Redesigning a nanobody against a sigma-70 region 2 protein

The starting design was a nanobody of 119 residues, seated against a mostly helical surface of an RNA polymerase sigma-70 region 2 domain-containing protein from a Poribacteria bacterium. Every structure here was computed, and every binding outcome was a prediction from those structures rather than a measurement.

The target sequence was: MVDNVSINRQFVEADDEEKACELLFNTYHKSVFAKIDGMMRNHSDPAVDAEDITQETFIQAFKERKTLREPEKLRGWLLTIATNLTLNEIRNAKRRRQTGNSPLESLDNPSIGESEAPFATSLAETDAEQAEAIRYLVRQLLCLLQGKDRKVAELKIEEAEIEEIAETVGPNVEAVQKRWERILKVLIPIGCNLDALMNCLPEEKDRWIMERYLDEQPLSKIAKAIVGISRSKVEETVKRVIKQWKKAAKENPTDPVSAMVSNER

The starting nanobody was: EVQLVESGGGLVQPGGSLRLSCAASGFFFNIYSMSWVRQAPGKGLEWVATISRFGGDTDYVDSVKGRFTISRDNAKKSLYLQMNSLRAEDTAVYYCAKDFGKYYGIDSRGQGTLVTVSS

Modelled complex:
């Protein structure tokens, strides 16, 4: 599913509320329902069904339309509303079952093993919430990715179908999925340890640069803010730090800070 | 679980000032952009201001530019809104929110804090 920029602009600019809502619904209803239905899978006894949440999504989208800042990103904005409404319902349904009997379900351990799963499972309360937290973490770290990795991550965040991603990036669905898994194995350790990785940078200038780069400021703007530094030097710093963090994450996913210290030289 | 607790609202005269605070917990605060949104009585949500995760980029709705200042303290996991030159139309419940950035909008928000500007 991709944005229909013409429809998005009509929605943002419309004076006729009924027409605007009709256009949005007709354009995106199937995609919104598919997202919600997929998220609701495996939840017994939901208080509301996926069509009810879909209808509420479009009602809420109209109420919140003044929160949309970039019309060309309306699809992602709309899916965020749908996701939040669905996660709230999944959480509320879980609480209704627990409140009725007051049994505390014992999840005695997170998934413990030699994989990266244990640190990933600490991000959220449910599998659905964890998947969305991971997607958000990747969004916040897109600036660390380039080339095919960045393109796959962008399409995954926008919830493109895996077949569409494979057609765009190639070579096939399996290769795209393996690439996505490799992306996560790098970005999740970095995201979960970002404050510590920033504090490990040996120079305050490097931290100052990376803070602004992670905030997606252009390299030229970052350079202008520091007396005596070129855009080229800022770019060199960013590339070096990113390379160091990616290497550390691959070497010690549960404690990339430790790997970072040993790789400083 | 994500928790966002707003405070600092109250009754103020036009032209006055207030400073709103938001205490955040239950998520990795430092990787999120954060926003203030508001809801005037009987109206929908309106985005007010956003600040990037390290504070290097801020943006405001036109009606509050020059009057409101968003800030954050990552060490304290706190978000702030300094509101100056308040007007009657600023009367609303103000919510602190996690933000997916300028491209994907608002995620979770708190229970809100009421700001009333008496005319």
């Amino acid at each position: 599913m991709v944005d229909n920029v013409s429809i998005n602009r009509q929605f943002v600019e419309a004076d006729d509320e009924e027409k605007a809502c009709e256009l949005l619904f007709n354009t995106y209803h199937k995609s919104v329902f598919a997202k919600i239905d997929g998220m609701m899978r495996n939840h017994s006894d939901p208080a509301v069904d996926a069509e009810d949440i879909t209808q509420e999504t479009f009602i809420q989208a109209f109420k919140e339309r003044k929160t949309l800042r970039e019309p060309e990103k309306l699809r992602g904005w709309l899916l965020t509303i749908a996701t939040n409404l669905t996660l709230n319902e999944i959480r509320n349904a879980k609480r209704r079952r627990q409140t009725g009997n007051s049994p505390l379900e014992s999840l005695d351990n997170p998934s413990i093993g030699e994989s990266e799963a244990p640190f990933a499972t600490s991000l959220a309360e449910t599998d659905a919430e964890q998947a969305e937290a991971i997607r958000y973490l990747v969004r916040q770290l897109l600036c660390l990715l380039q080339g095919k990795d960045r393109k796959v991550a962008e399409l995954k965040i926008e919830e493109a179908e895996i077949e569409e991603i494979a057609e765009t990036v190639g070579p096939n669905v399996e290769a795209v999925q393996k690439r996505w898994e490799r992306i996560l194995k790098v970005l999740i350790p970095i995201g979960c340890n970002l404050d510590a990785l920033m504090n490990c940078l040996p120079e305050e200038k490097d931290r100052w640069i990376m803070e602004r780069y992670l905030d997606e400021q252009p390299l030229s703007k970052i350079a202008k803010a520091i007396v005596g530094i070129s855009r080229s030097k800022v770019e060199e710093t960013v590339k070096r730090v990113i390379k160091q963090w990616k290497k550390a994450a691959k070497e010690n996913p549960t404690d990339p800070v430790s790997a970072m210290v040993s790789n400083e030289r | 679980e994500v928790q966002l607790v707003e405070s600092g609202g109250g009754l103020v005269q036009p032209g006055g000032s207030l400073r709103l605070s938001c205490a955040a917990s239950g998520f990795f605060f430092n990787i999120y952009s954060m926003s203030w949104v508001r809801q005037a009585p009987g109206k929908g949500l309106e985005w007010v201001a956003t600040i990037s995760r390290f504070g290097g980029d801020t943006d405001y709705v036109d009606s509050v530019k020059g009057r409101f200042t968003i800030s954050r303290d990552n060490a304290k996991k706190s978000l702030y809104l300094q509101m100056n030159s308040l007007r009657a139309e600023d009367t609303a419940v103000y919510y602190c929110a996690k933000d997916f950035g300028k491209y994907y909008g608002i995620d979770s928000r708190g229970q809100g804090t009421l700001v009333t500007v008496s005319s």

Numbering runs sequentially along each chain, not by an antibody scheme. The nanobody's CDR1 lay against target Tyr136, Leu137, Cys192 and Leu194, while CDR2 gathered around target Asp215. CDR3 reached target Arg69, Thr80 and Asn84, and the framework met the stretch from target Lys63 to Arg69. Each round made replacements in the best design so far, which I call the reference.

In round one, the I31L variant was set against the starting design, and its predicted binding was superior. In CDR1, Ile31 had rested against target Leu137 and Leu194, and leucine kept only Leu137. Moving the side chain's branch away from the backbone may have eased the fit, though the contacts alone did not explain the gain. Leu31 was carried forward.

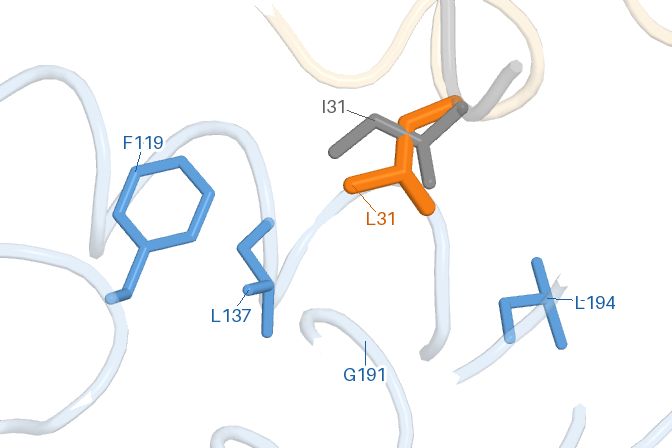
I31L beside target Phe119, Leu137, Gly191 and Leu194, with the old side chain gray, the new one orange and the target's residues blue. Each close-up shows one of several predicted models, with close polar atoms joined by dashes; the text follows the consensus of the predictions, so the two can differ.

In round two the binder underwent G55L, and its complex was expected to form less readily. Gly55 in CDR2 had only grazed target Asp215, whereas leucine pressed against target Arg212, Asp215 and Gln217. But the pose shifted, and binder Tyr32 lost target Tyr136 while binder Gly56 lost its backbone hydrogen bond to Asp215. Making room for the leucine apparently cost more than it returned, so glycine stayed.

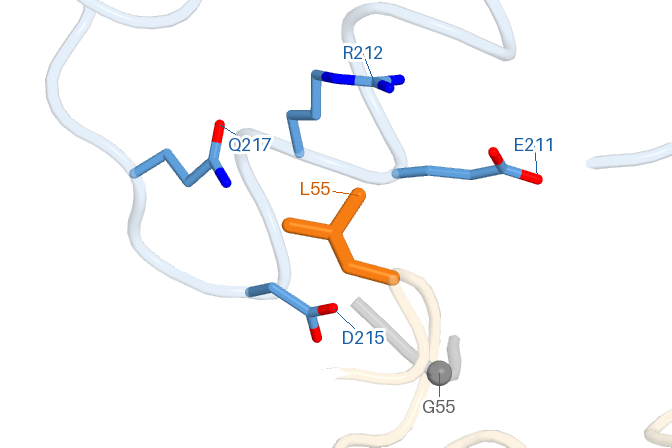
G55L near target Glu211, Arg212, Asp215 and Gln217, with the old binder laid onto the new pose.

Round three, F28I/G56T, gave what was predicted to be a far better binder. In CDR1, Ile28 touched target Cys192 just as phenylalanine had. In CDR2, Thr56 kept glycine's backbone hydrogen bond to target Asp215, added side-chain hydrogen bonds to Asp215 and Gln217, and nestled against target Glu211 and Arg212. Framework Arg109 also gained a salt bridge to target Glu64. A small hydroxyl-bearing residue plausibly suited the polar patch around Asp215, but this round could not divide the credit. Both replacements entered the reference.

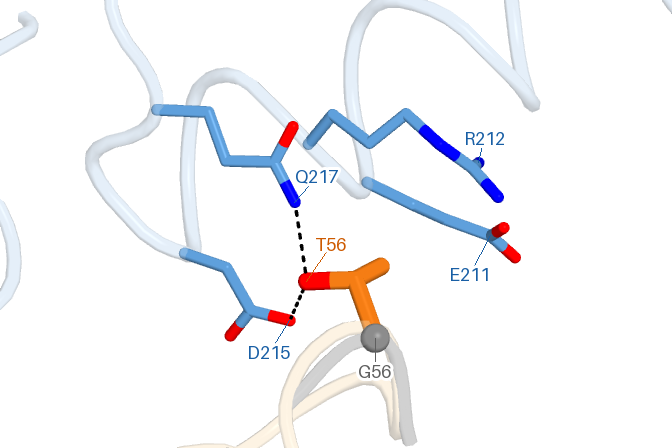
G56T with target Glu211, Arg212, Asp215 and Gln217.

Round four set S52N/T56R against the reference, and its computed binding was far inferior. In CDR2, Asn52 still hydrogen-bonded to target Asp215 but lacked serine's close fit against it. Arg56 traded threonine's hydrogen bonds for a salt bridge to target Glu211, bringing its positive charge close to target Arg212. Binder Arg53 also lost its backbone bond to Asp215. The new ion pair seemed poor compensation for a disturbed loop, and neither replacement was kept.

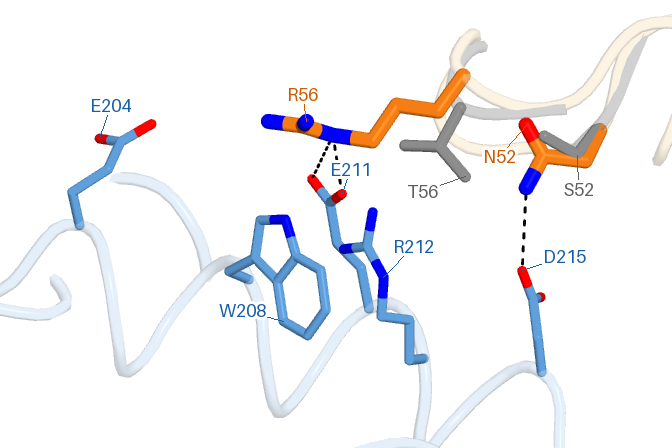
S52N/T56R near target Glu211, Arg212 and Asp215, with the old binder laid onto the new pose.

With I106L in round five, the complex was predicted to form about as readily as before. Ile106 in CDR3 had brushed target Thr67 and Asn84. Leucine settled more firmly on Thr67, and binder Asp59 gained a salt bridge to target Arg69. The site appeared to accept either shape of aliphatic side chain, and the reference kept isoleucine.

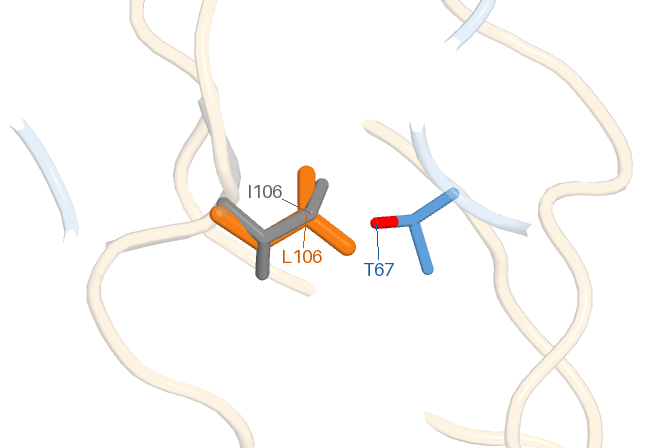
I106L beside target Thr67.

Round six, Y103H, came out as probably a neutral change. Tyr103 in CDR3 had made only glancing contact with target Lys73, Gly76, Trp77, Thr80 and Arg139, and histidine leaned on Lys73. Exchanging one polar ring for another presumably mattered little at so loosely held a position. Histidine was not adopted.

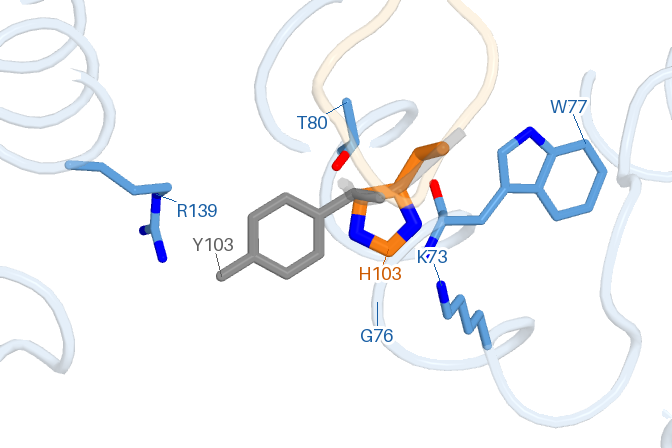
Y103H among target Lys73, Gly76, Trp77, Thr80 and Arg139.

In round seven, L31I/T56G was compared with the reference, and its modelled binding was far weaker. These reversions left Ile28 as the only change from the start. Ile31 touched target Tyr136 and Leu137 but lacked the backbone hydrogen bond that Leu31 now made to Tyr136. Gly56 bonded to target Asp215 and Gln217 through its backbone, with no side chain to fill the site. Ile28 was evidently not enough by itself, and Leu31 and Thr56 stayed.

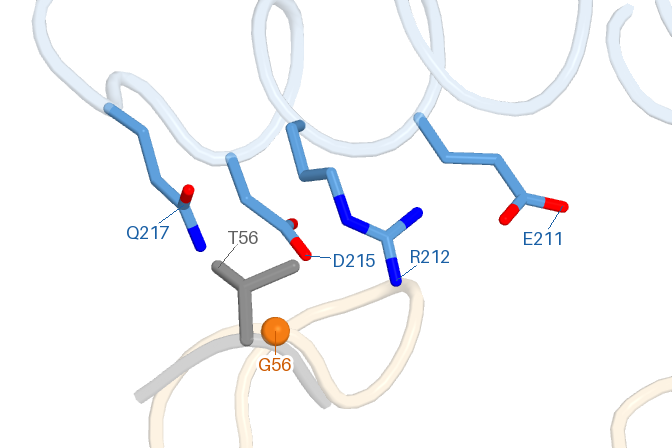
T56G with target Glu211, Arg212, Asp215 and Gln217.

When the binder underwent D99G in round eight, its complex was expected to form far less readily. Asp99 in CDR3 had formed a salt bridge with target Arg69, whereas glycine made no lasting contact. Binder Thr50 also lost its hydrogen bond to that arginine. Binder Asp59 paired with Arg69 instead without rescuing the design, which suggested that the placement of the charge mattered, although glycine may also have loosened the loop. Asp99 was retained.

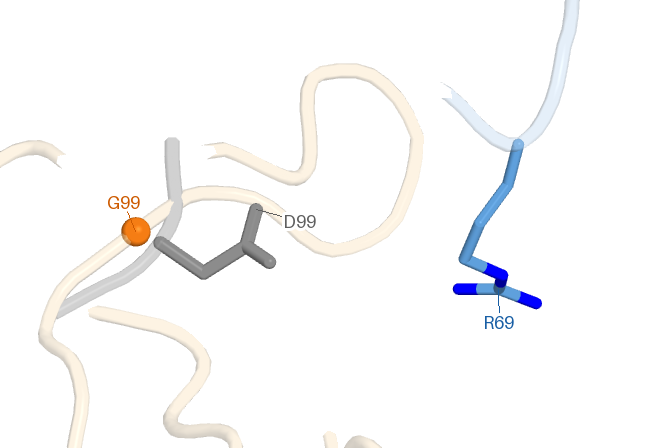
D99G beside target Arg69.

For round nine, G26W, the prediction was essentially no change in binding. Gly26 in CDR1 had no consistent partner. Tryptophan reached target Leu123, and binder Ile28 picked up target Phe119. Extra hydrophobic contact here seemed to buy little, and glycine remained.

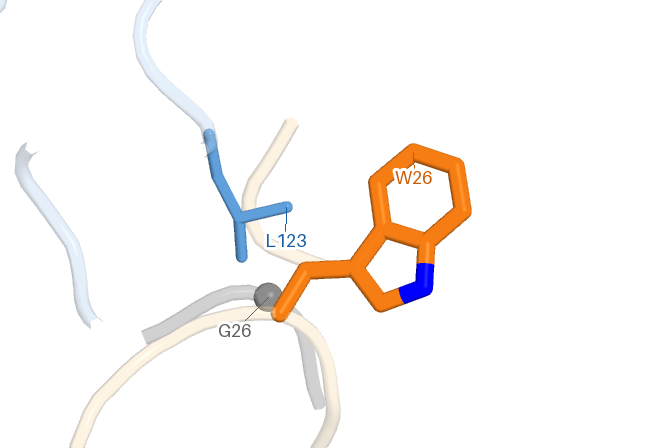
G26W beside target Leu123.

Round ten set L31F/Y103D against the reference, and its predicted binding was inferior. Phe31 kept the backbone bond to target Tyr136 and the contact with Leu137, while spreading onto target Gln140, Leu141, Gly191 and Leu194. Asp103 formed salt bridges with target Lys73 and Arg139, and framework Leu45 lost touch with target Glu64. Both new side chains gained contacts, so these did not reveal which was responsible. The pair was dropped.

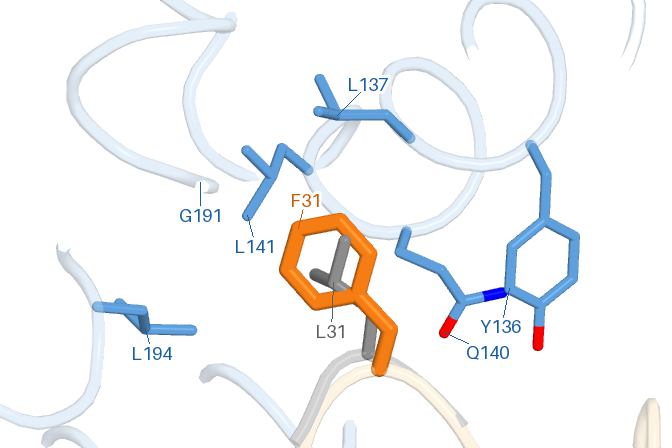
L31F among target Tyr136, Leu137, Gln140, Leu141, Gly191 and Leu194.

After Y32V/F100V in round eleven, the complex was expected to form about as readily as the reference's. Val32 in CDR1 preserved tyrosine's contact with target Tyr136. Val100 in CDR3 kept target Thr80 but gave up Tyr136, while binder Leu31 gained target Leu141. Smaller hydrophobic side chains apparently sufficed in place of the rings, but the reference was unchanged.

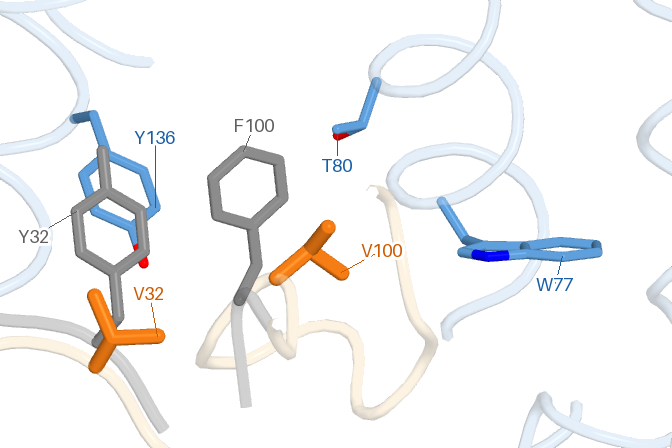
Y32V/F100V with target Trp77, Thr80 and Tyr136.

Round twelve, L31F/G105P, was predicted to give a far worse binder. Phe31 again spread widely, this time without the backbone bond to target Tyr136. In CDR3, Gly105 had skimmed target Trp77 and Thr80, and proline pressed on both and on Ile81. Binder Lys102 gained a salt bridge to target Glu70, but binder Asp107 lost its hydrogen bond to target Asn84. Crowding by the ring, stiffening by proline or both could have been to blame, and neither was kept.

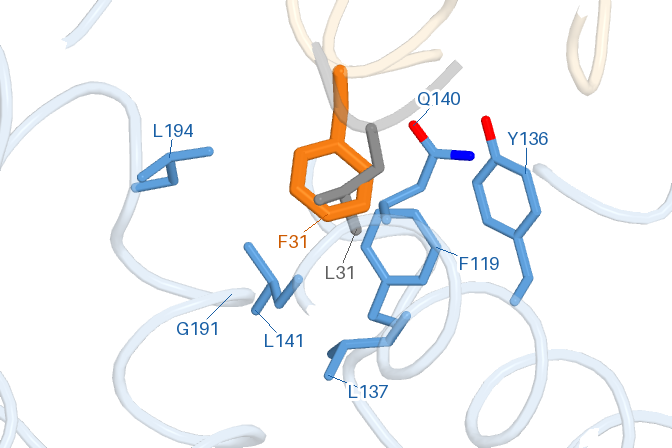
L31F with target Phe119, Tyr136, Leu137, Gln140, Leu141 and Leu194.

In round thirteen, Y103D alone was set against the reference, and its computed binding was superior. In place of tyrosine's light contacts, aspartate lay against target Lys73 and formed a salt bridge with it, a likely benefit of putting an acid beside a basic patch. Binder Ile28 also gained target Phe119, and binder Ile106 gained target Thr67. Asp103 was carried forward. This variant differed from that of round ten only at position 31, which pointed to phenylalanine as the earlier liability.

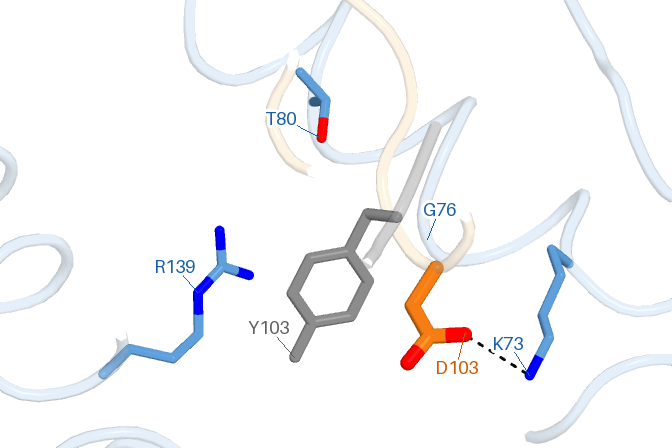
Y103D among target Lys73, Gly76, Thr80 and Arg139.

In round fourteen the binder underwent T56P, and its complex was predicted to form far less readily. Proline touched only target Arg212, giving up threonine's hydrogen bonds to target Asp215 and Gln217. Binder Arg53 and Phe54 lost their backbone bonds to Asp215, although Arg53 gained a salt bridge to it. Binder Asp57 bonded to Gln217 but came near the like charge of Asp215. With no hydroxyl, no backbone NH and a rigid ring, proline probably disrupted the fit of the whole loop. Threonine stayed.

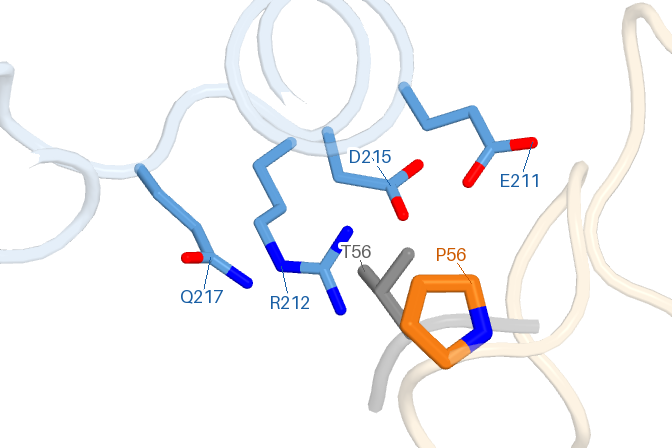
T56P with target Glu211, Arg212, Asp215 and Gln217.

The best design overall came from round thirteen and carried F28I/I31L/G56T/Y103D. It was predicted to bind far better than the start, with a confidently modelled interface.

Its sequence was: EVQLVESGGGLVQPGGSLRLSCAASGFIFNLYSMSWVRQAPGKGLEWVATISRFGTDTDYVDSVKGRFTISRDNAKKSLYLQMNSLRAEDTAVYYCAKDFGKDYGIDSRGQGTLVTVSS

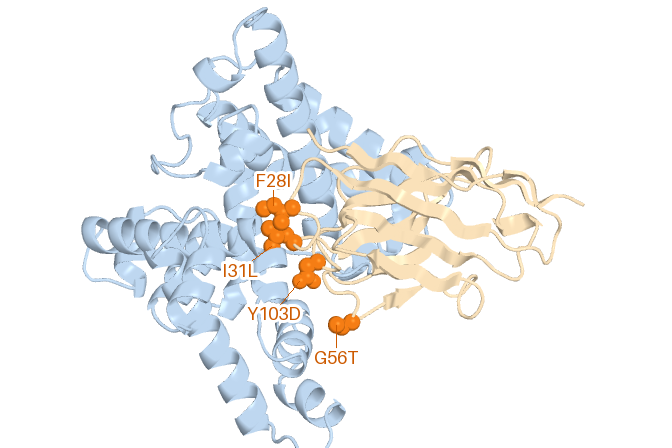
The whole final complex, with the target pale blue, the binder pale orange and the side chains that differ from the start as orange spheres.

So what did this target want? The predictions favored well-placed polar groups. In CDR2, that meant Ser52, Thr56 and the backbone of Arg53 and Phe54 hydrogen-bonding to target Asp215, with glycine at position 55. In CDR3, it meant acids at positions 99 and 103, facing target Arg69 and Lys73. In CDR1, it meant leucine at position 31 against target Leu137, in preference to isoleucine or phenylalanine. Ile28 belonged to the best design, but its own contribution was never isolated.

The predictions tolerated the hydrophobic replacements tried at binder positions 26 and 106, and at 32 and 100 together. They went against leucine at 55, proline at 56 and glycine at 99, and against the pairs that included Asn52 with Arg56, or Pro105. Added bulk often made more contacts without improving predicted binding, and it was best avoided wherever it disturbed the hydrogen bonds around target Asp215.